A nanobody against an Hpt domain from Mesorhizobium

The surface covered by the nanobody was a mostly helical patch on an Hpt domain-containing protein from Mesorhizobium. One stretch near the N terminus offered a tryptophan, an isoleucine and several arginines, and a second stretch added small residues such as glycine, alanine and serine. Every structure and binding outcome here was computed, and none was measured.

The target sequence was: MISDPWNQIRKRFVERCRGDLHRLRESRSSGAYRDSAETLSVLVAIAHSLAGAGGTLGFPEISSRAVELESLLIEGKIDDRTSAALDQLIQAVETVSDRSD

The starting nanobody was: QVQLQESGGGLVEAGGSLRLSCLGSGLISSLKIVGWFRQAPGKEREFVASIFWADGDLNYADSVKGRFTISRDNAKNTVYLQMSSLKPEDTAVYYCAGKYRRGKSVWGQGTQVTVSS

Predicted starting complex, target first:
Amino acid sequence: MISDPWNQIRKRFVERCRGDLHRLRESRSSGAYRDSAETLSVLVAIAHSLAGAGGTLGFPEISSRAVELESLLIEGKIDDRTSAALDQLIQAVETVSDRSD
Amino acid sequence: QVQLQESGGGLVEAGGSLRLSCLGSGLISSLKIVGWFRQAPGKEREFVASIFWADGDLNYADSVKGRFTISRDNAKNTVYLQMSSLKPEDTAVYYCAGKYRRGKSVWGQGTQVTVSS
């Protein structure tokens, strides 16, 4: 198993998830994305990045939850569905961030 | 399936520069991540640099940060590795590789870079 050259990138993704988790939790608790275009843009960027990298690097739950959140944010539907989608993404990212590989 | 072909390797003096190219035989943008890896004799293949296609996120190995730059040219269906301040320890076969959305990898054949002192 020492011969998977993609493991270094995967490990960097997990480290990024730990930082993203902090930012996702702050966004959820503050709710600032509901009334700040700048804060909304940051959340969209996080979701977009997790959606792409998650699927590619073998984290499909992160990818699917991130796609759902990103879609809602881009449509401008800032309501209970958005909050639920954010909660689901947080949970998926928590699961990966708590693993020690 | 995309096929990847590296070019631009060769012999260069320490402190010199080279630019490696990775040309796709199909749309390289169908790969969600493209990266450069290298393998020196007797060593494991190691990560050098990568770019995620969708958001342009860049990653570099610590050993090359500040000296190497990965970039892309969508119009030319090509990914580049600009190498500067080359050291003898950078001597290796350099591989271009990518992954599809579902994680399948494709690899080029490799191009030799030799840095003389």

Numbering runs sequentially along each chain, without an antibody scheme. At the start, the binder's I33, F37, A97, K99, S105 and W107 gathered around target W6. Binder F52 lay against target A53, T56 and L57, while binder D57 and D62 paired with target R16 and R12. Each mutant was compared with the parent sequence, meaning the best design up to that point.

The first mutant was F52Y+A97L+R101K. In the binder, F52 of CDR2 had rested on target A53, T56 and L57, A97 of CDR3 had met W6, and R101 had grazed G55 and T56. With these mutations, the predicted complex weakened sharply. No reliable pose emerged. Crowding at either packed position was plausible, but the mutations could not be judged separately.

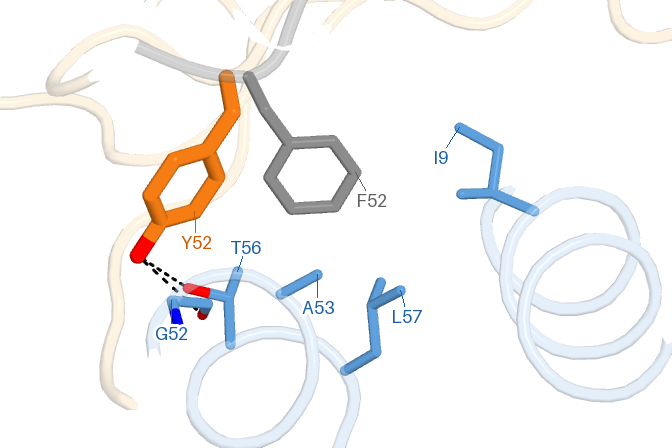
F52Y is shown with target I9, A53, T56 and L57, with the old side chain gray, the new one orange and target residues blue. Only one of the repeated predictions is pictured each time, with dashes for its possible hydrogen bonds; the text goes by what most predictions agree on, which may be fewer bonds.

In S50R+R102W+S105R, binder S50 had brushed target I9, R102 had brushed G55, and S105 had hydrogen-bonded to W6. Carrying these mutations, the binder was predicted to attach far less firmly. Its placement became uncertain. Two small serines had become long cations facing an arginine-rich helix, so both bulk and charge were suspects.

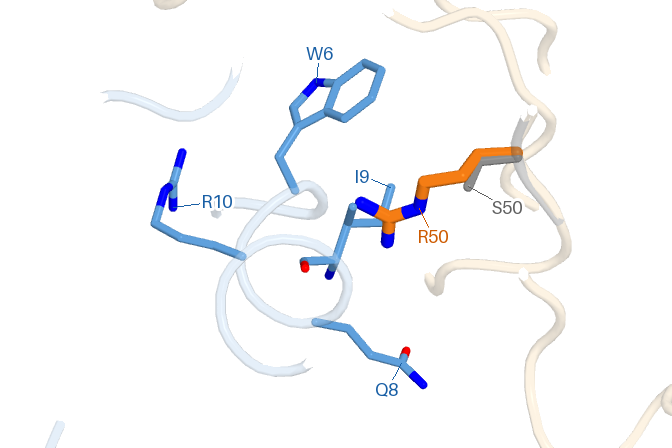
S50R, laid onto the earlier design's pose, is shown with target W6, Q8, I9 and R10.

Next came I33S+R101T+G103L. I33 in CDR1 had packed against target W6, I9 and T56, whereas R101 and G103 in CDR3 had only skimmed the area around T56. The combination seemed to hurt predicted binding badly. The model found no convincing arrangement. Losing an isoleucine that bridged both target stretches was a reasonable explanation, though it was not isolated.

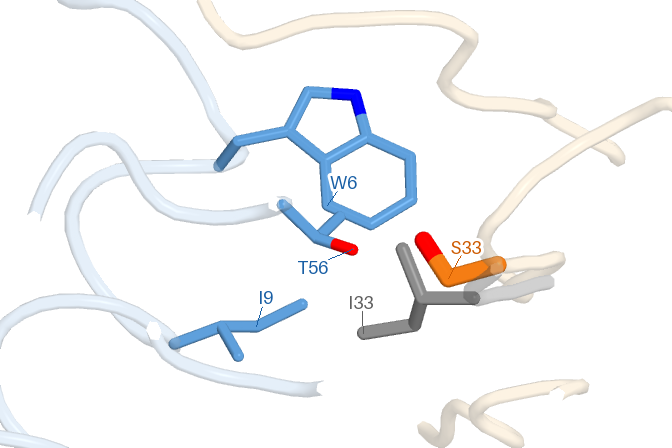
I33S is shown with target W6, I9 and T56.

K99A shortened a CDR3 lysine that had lain against target W6 and T56, close to the like charge of R10. With it adopted, the target was expected to be held more weakly. Alanine still touched W6, but the T56 contact disappeared, as did binder W107's packing on W6. The lysine's reach apparently outweighed any repulsion.

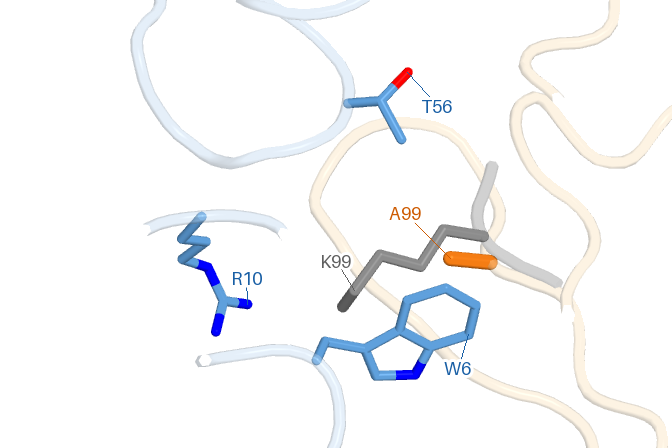
K99A is shown with target W6, R10 and T56.

F52Y+D57G+Y100F changed the ring over target A53, T56 and L57, the aspartate paired with R16, and a CDR3 tyrosine at the fringe of T56. In silico, this mutant's affinity declined relative to the parent sequence. It had no dependable pose. F52Y had now appeared in two weaker mutants, but the missing aspartate or the change at 100 could also have contributed.

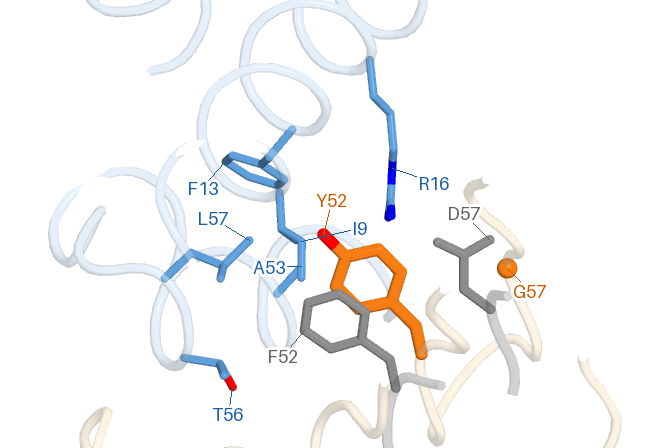
F52Y+D57G is shown with target I9, R16, A53, T56 and L57.

G98K put a lysine in CDR3, where glycine had made only glancing contact with target W6. This mutant was predicted to engage the target less strongly than the parent sequence did. No clear binding geometry was available to explain why. A long side chain may have disturbed the neighboring A97 and K99.

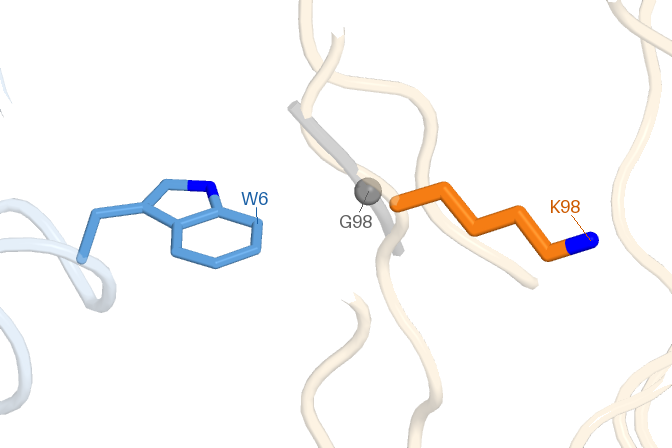
G98K is shown with target W6.

S105M replaced the CDR3 serine that had formed a hydrogen bond with target W6. Owing to this mutation, the modelled complex weakened greatly. The binder could no longer be placed with confidence. Methionine lacks the hydroxyl and needs more room, which suggested a preference for something small and polar here.

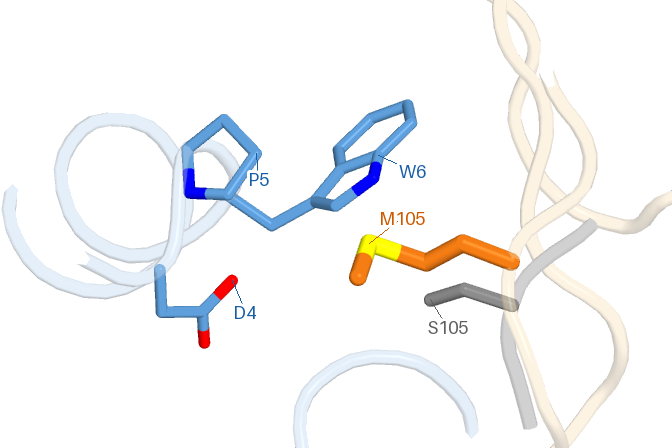
S105M is shown with target D4, P5 and W6.

A97P changed the small residue that had sat against target W6 at the base of CDR3. Carrying it, the binder was expected to attach less firmly. Proline kept that contact, but binder I33 lost T56 and binder W107 lost W6. Proline's constrained backbone may have shifted the surrounding side chains.

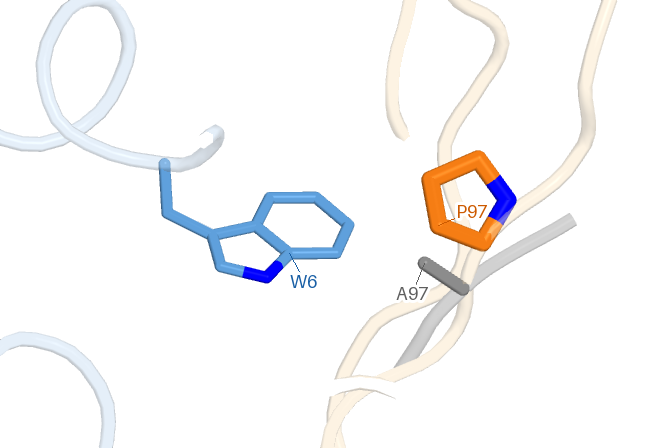
A97P is shown with target W6.

K99Q returned to the lysine that spanned target W6 and T56 near R10. The mutation seemed to hurt predicted binding severely. No trustworthy pose remained. Neither neutral replacement had helped, so the lysine's long hydrocarbon stem, or perhaps its charge, appeared useful. The contacts did not explain why glutamine fared worse than alanine.

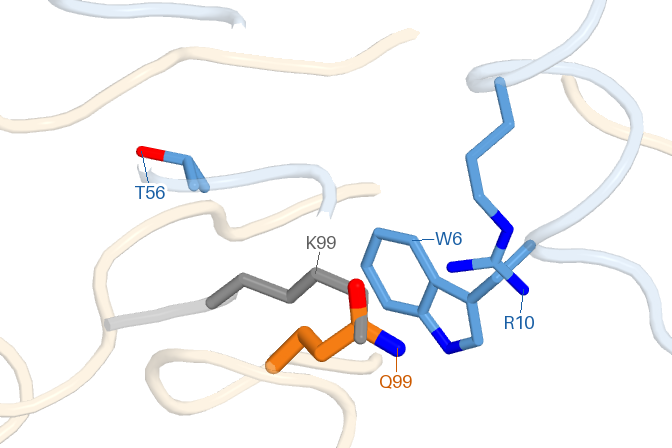
K99Q is shown with target W6, R10 and T56.

R102P altered a CDR3 arginine that had scarcely reached target G55. With it adopted, the target was predicted to be held more tightly, and this mutant became the parent sequence. Proline packed on T56 and G58. Elsewhere, binder I33 gained target L57, F52 gained I9, and N59 gained R12. A compact, rigid ring probably suited this glycine-rich end of the helix and may have steadied the loop.

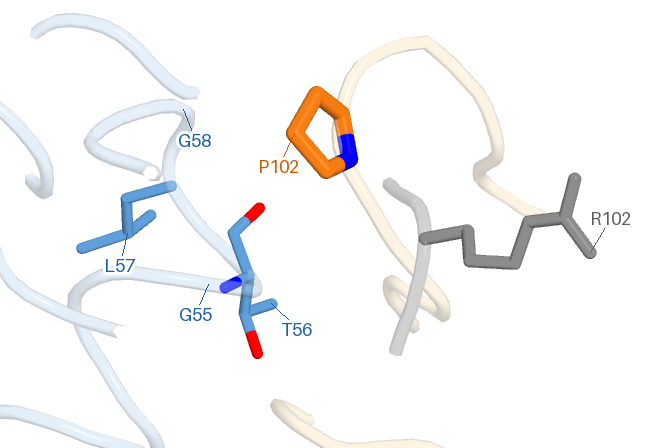
R102P, with the old binder laid onto the new pose, is shown with target G55, T56, L57 and G58.

On that background, I33T changed the isoleucine then touching target W6, T56 and L57. In silico, affinity fell below that of the parent sequence. Threonine retained only W6, and binder N59 left R12. Binder F47 gained a backbone hydrogen bond to Q8 and F52 met T56, evidently without compensating. As with serine earlier, a smaller polar residue seemed unable to fill this nonpolar space.

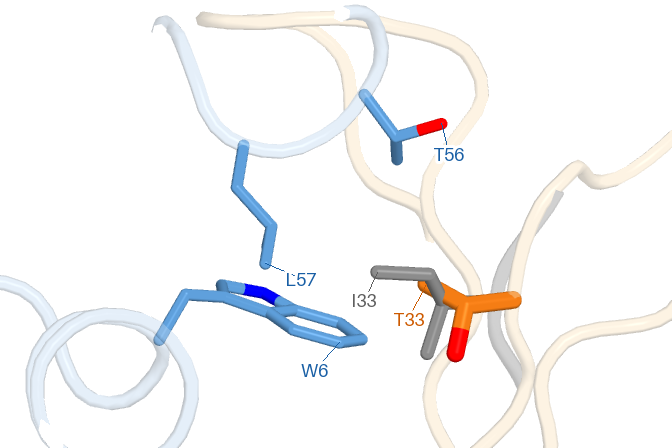
I33T is shown with target W6, T56 and L57.

F52I+D55G+D57T reworked CDR2. F52 had covered target I9, A53 and L57, D55 had hydrogen-bonded to S49, and D57 had paired with R16. The mutant was computed to engage the target less strongly than the parent sequence did. I52 kept only A53, G55 made a backbone hydrogen bond to target H48, and T57 bonded to S49. Binder S50 and A54 picked up I9 and H48, while P102 lost G58. These gains probably could not replace the broad ring and the pairing with R16.

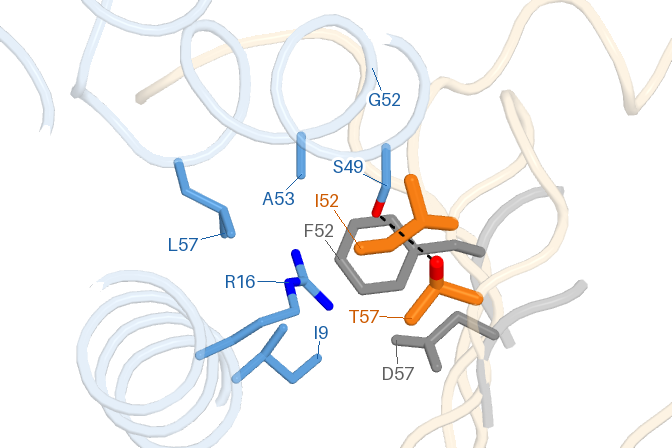
F52I+D57T is shown with target I9, R16, S49, A53 and L57.

D57Q alone removed the charge from the aspartate that had formed a salt bridge with target R16. With this mutation, the predicted complex stayed about as strong as before, and the parent sequence was kept. Glutamine hydrogen-bonded to R16 and packed against it, although binder N59 lost R12. Position 57 therefore seemed not to need an acid if it could engage the arginine another way.

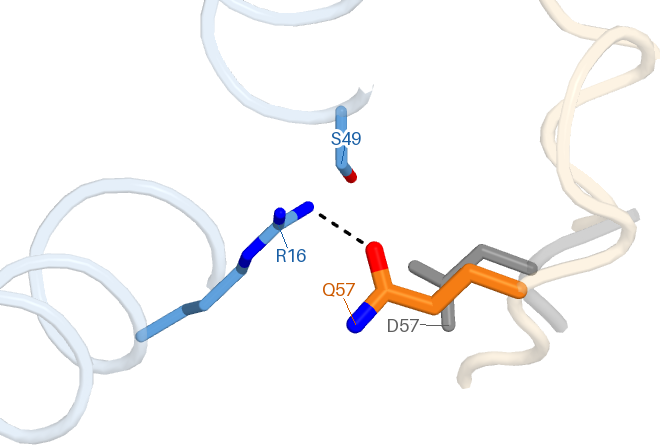
D57Q is shown with target R16 and S49.

W53K+A54V+D57Y also lay in CDR2. Binder W53 had made no lasting contact, A54 had just reached target H48, and D57 had paired with R16. Carrying these mutations, the binder was predicted to attach far more firmly, and this became the parent sequence. V54 packed on target H48, S49 and G52, Y57 lay against R16, and K53 had no steady partner. Binder D55 now packed on S49 and formed a salt bridge with R16. Valine plausibly filled space beside the small helix residues while tyrosine offered arginine an aromatic face, but no single mutation could be credited.

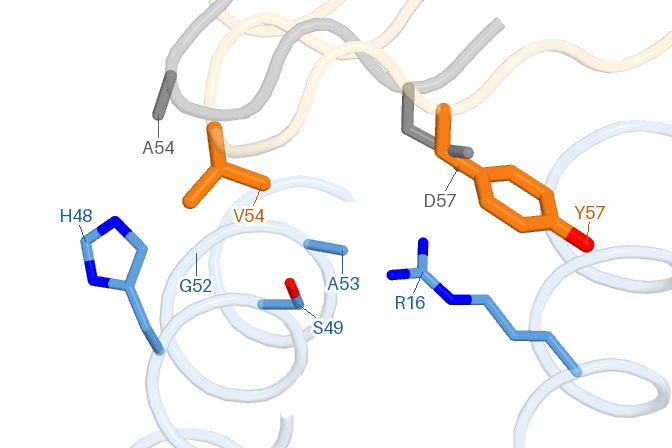
A54V+D57Y is shown with target R16, H48, S49, G52 and A53.

D55R reversed the charge of the aspartate that now held both target R16 and S49. It seemed to hurt predicted binding greatly. Arginine still packed on S49, but lost the hydrogen bond and brought a positive charge beside R16. Binder V54 also lost S49. Exchanging attraction for repulsion was the likely cause.

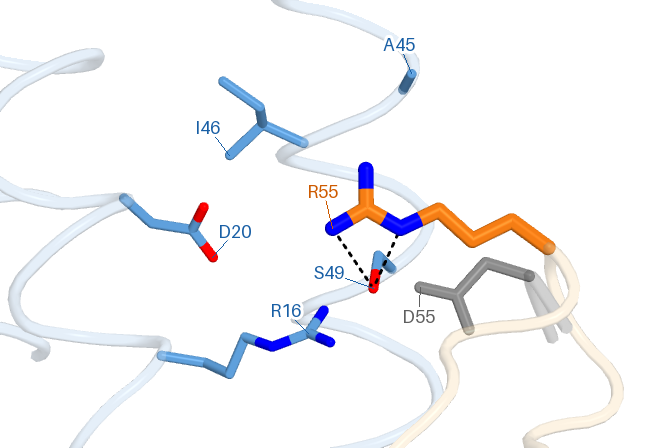
D55R is shown with target R16, D20, A45, I46 and S49.

In S30R+R101N+G103R, binder S30 in CDR1 and G103 in CDR3 had lacked stable contacts, and R101 had grazed target T56. With these adopted, the target was expected to be held about equally tightly, so the parent sequence stayed. Neither new arginine found a steady partner, and N101 remained marginal. Binder P102 added a contact with G55, apparently of little consequence.

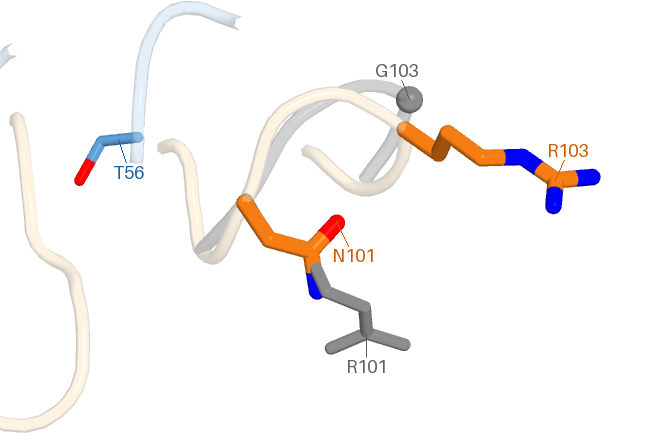
R101N+G103R is shown with target T56.

L31I+R101N+G103R combined the same CDR3 mutations, at the edge of target T56, with a change to a CDR1 leucine that had no persistent contact. In silico, affinity was on par with the parent sequence, which was again retained. I31 and R103 stayed uninvolved, N101 skimmed T56, and binder S50 gained I9. The mutated positions were probably too peripheral to matter much.

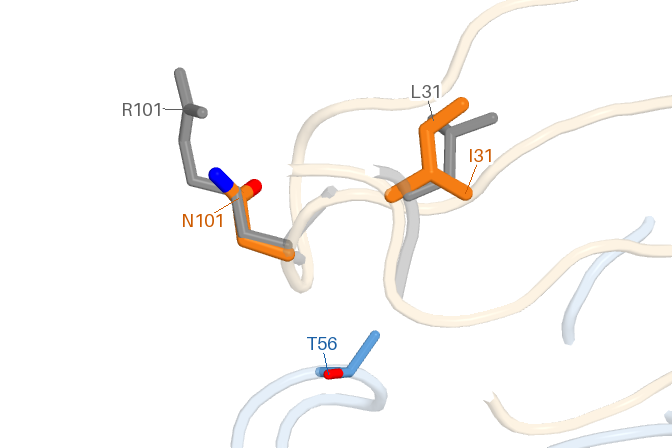
R101N+L31I is shown with target T56.

The best design overall carried W53K+A54V+D57Y+R102P. Its interface was modelled with confidence, and its predicted binding was far better than the starting nanobody's.

Its sequence was: QVQLQESGGGLVEAGGSLRLSCLGSGLISSLKIVGWFRQAPGKEREFVASIFKVDGYLNYADSVKGRFTISRDNAKNTVYLQMSSLKPEDTAVYYCAGKYRPGKSVWGQGTQVTVSS

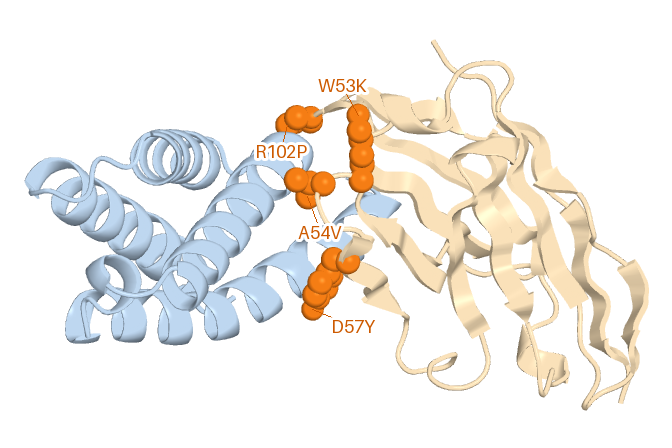
The final complex is shown with the target pale blue, the binder pale orange and the side chains that differ from the start as orange spheres.

For this target, the predictions favored a close enclosure of W6: a nonpolar isoleucine at binder position 33, small residues at 97, 98 and 105, and the long lysine at 99. Framework aromatics F37, F47 and W107 completed the cover of the first helix, though they were never varied. Along the second stretch, the favored design had phenylalanine at 52, valine at 54 and a compact proline at 102, with only the proline tested alone.

Facing the target's arginines, the predictions favored an acid at binder 55 and a side chain at 57 able to lie along R16, while the untested D62 paired with R12. They argued against a positive charge at 55, smaller polar residues at 33, alanine or glutamine at 99, and proline or added bulk at the small positions around W6. Binder positions 30, 31, 101 and 103 tolerated the last combinations tried, but offered no predicted gain.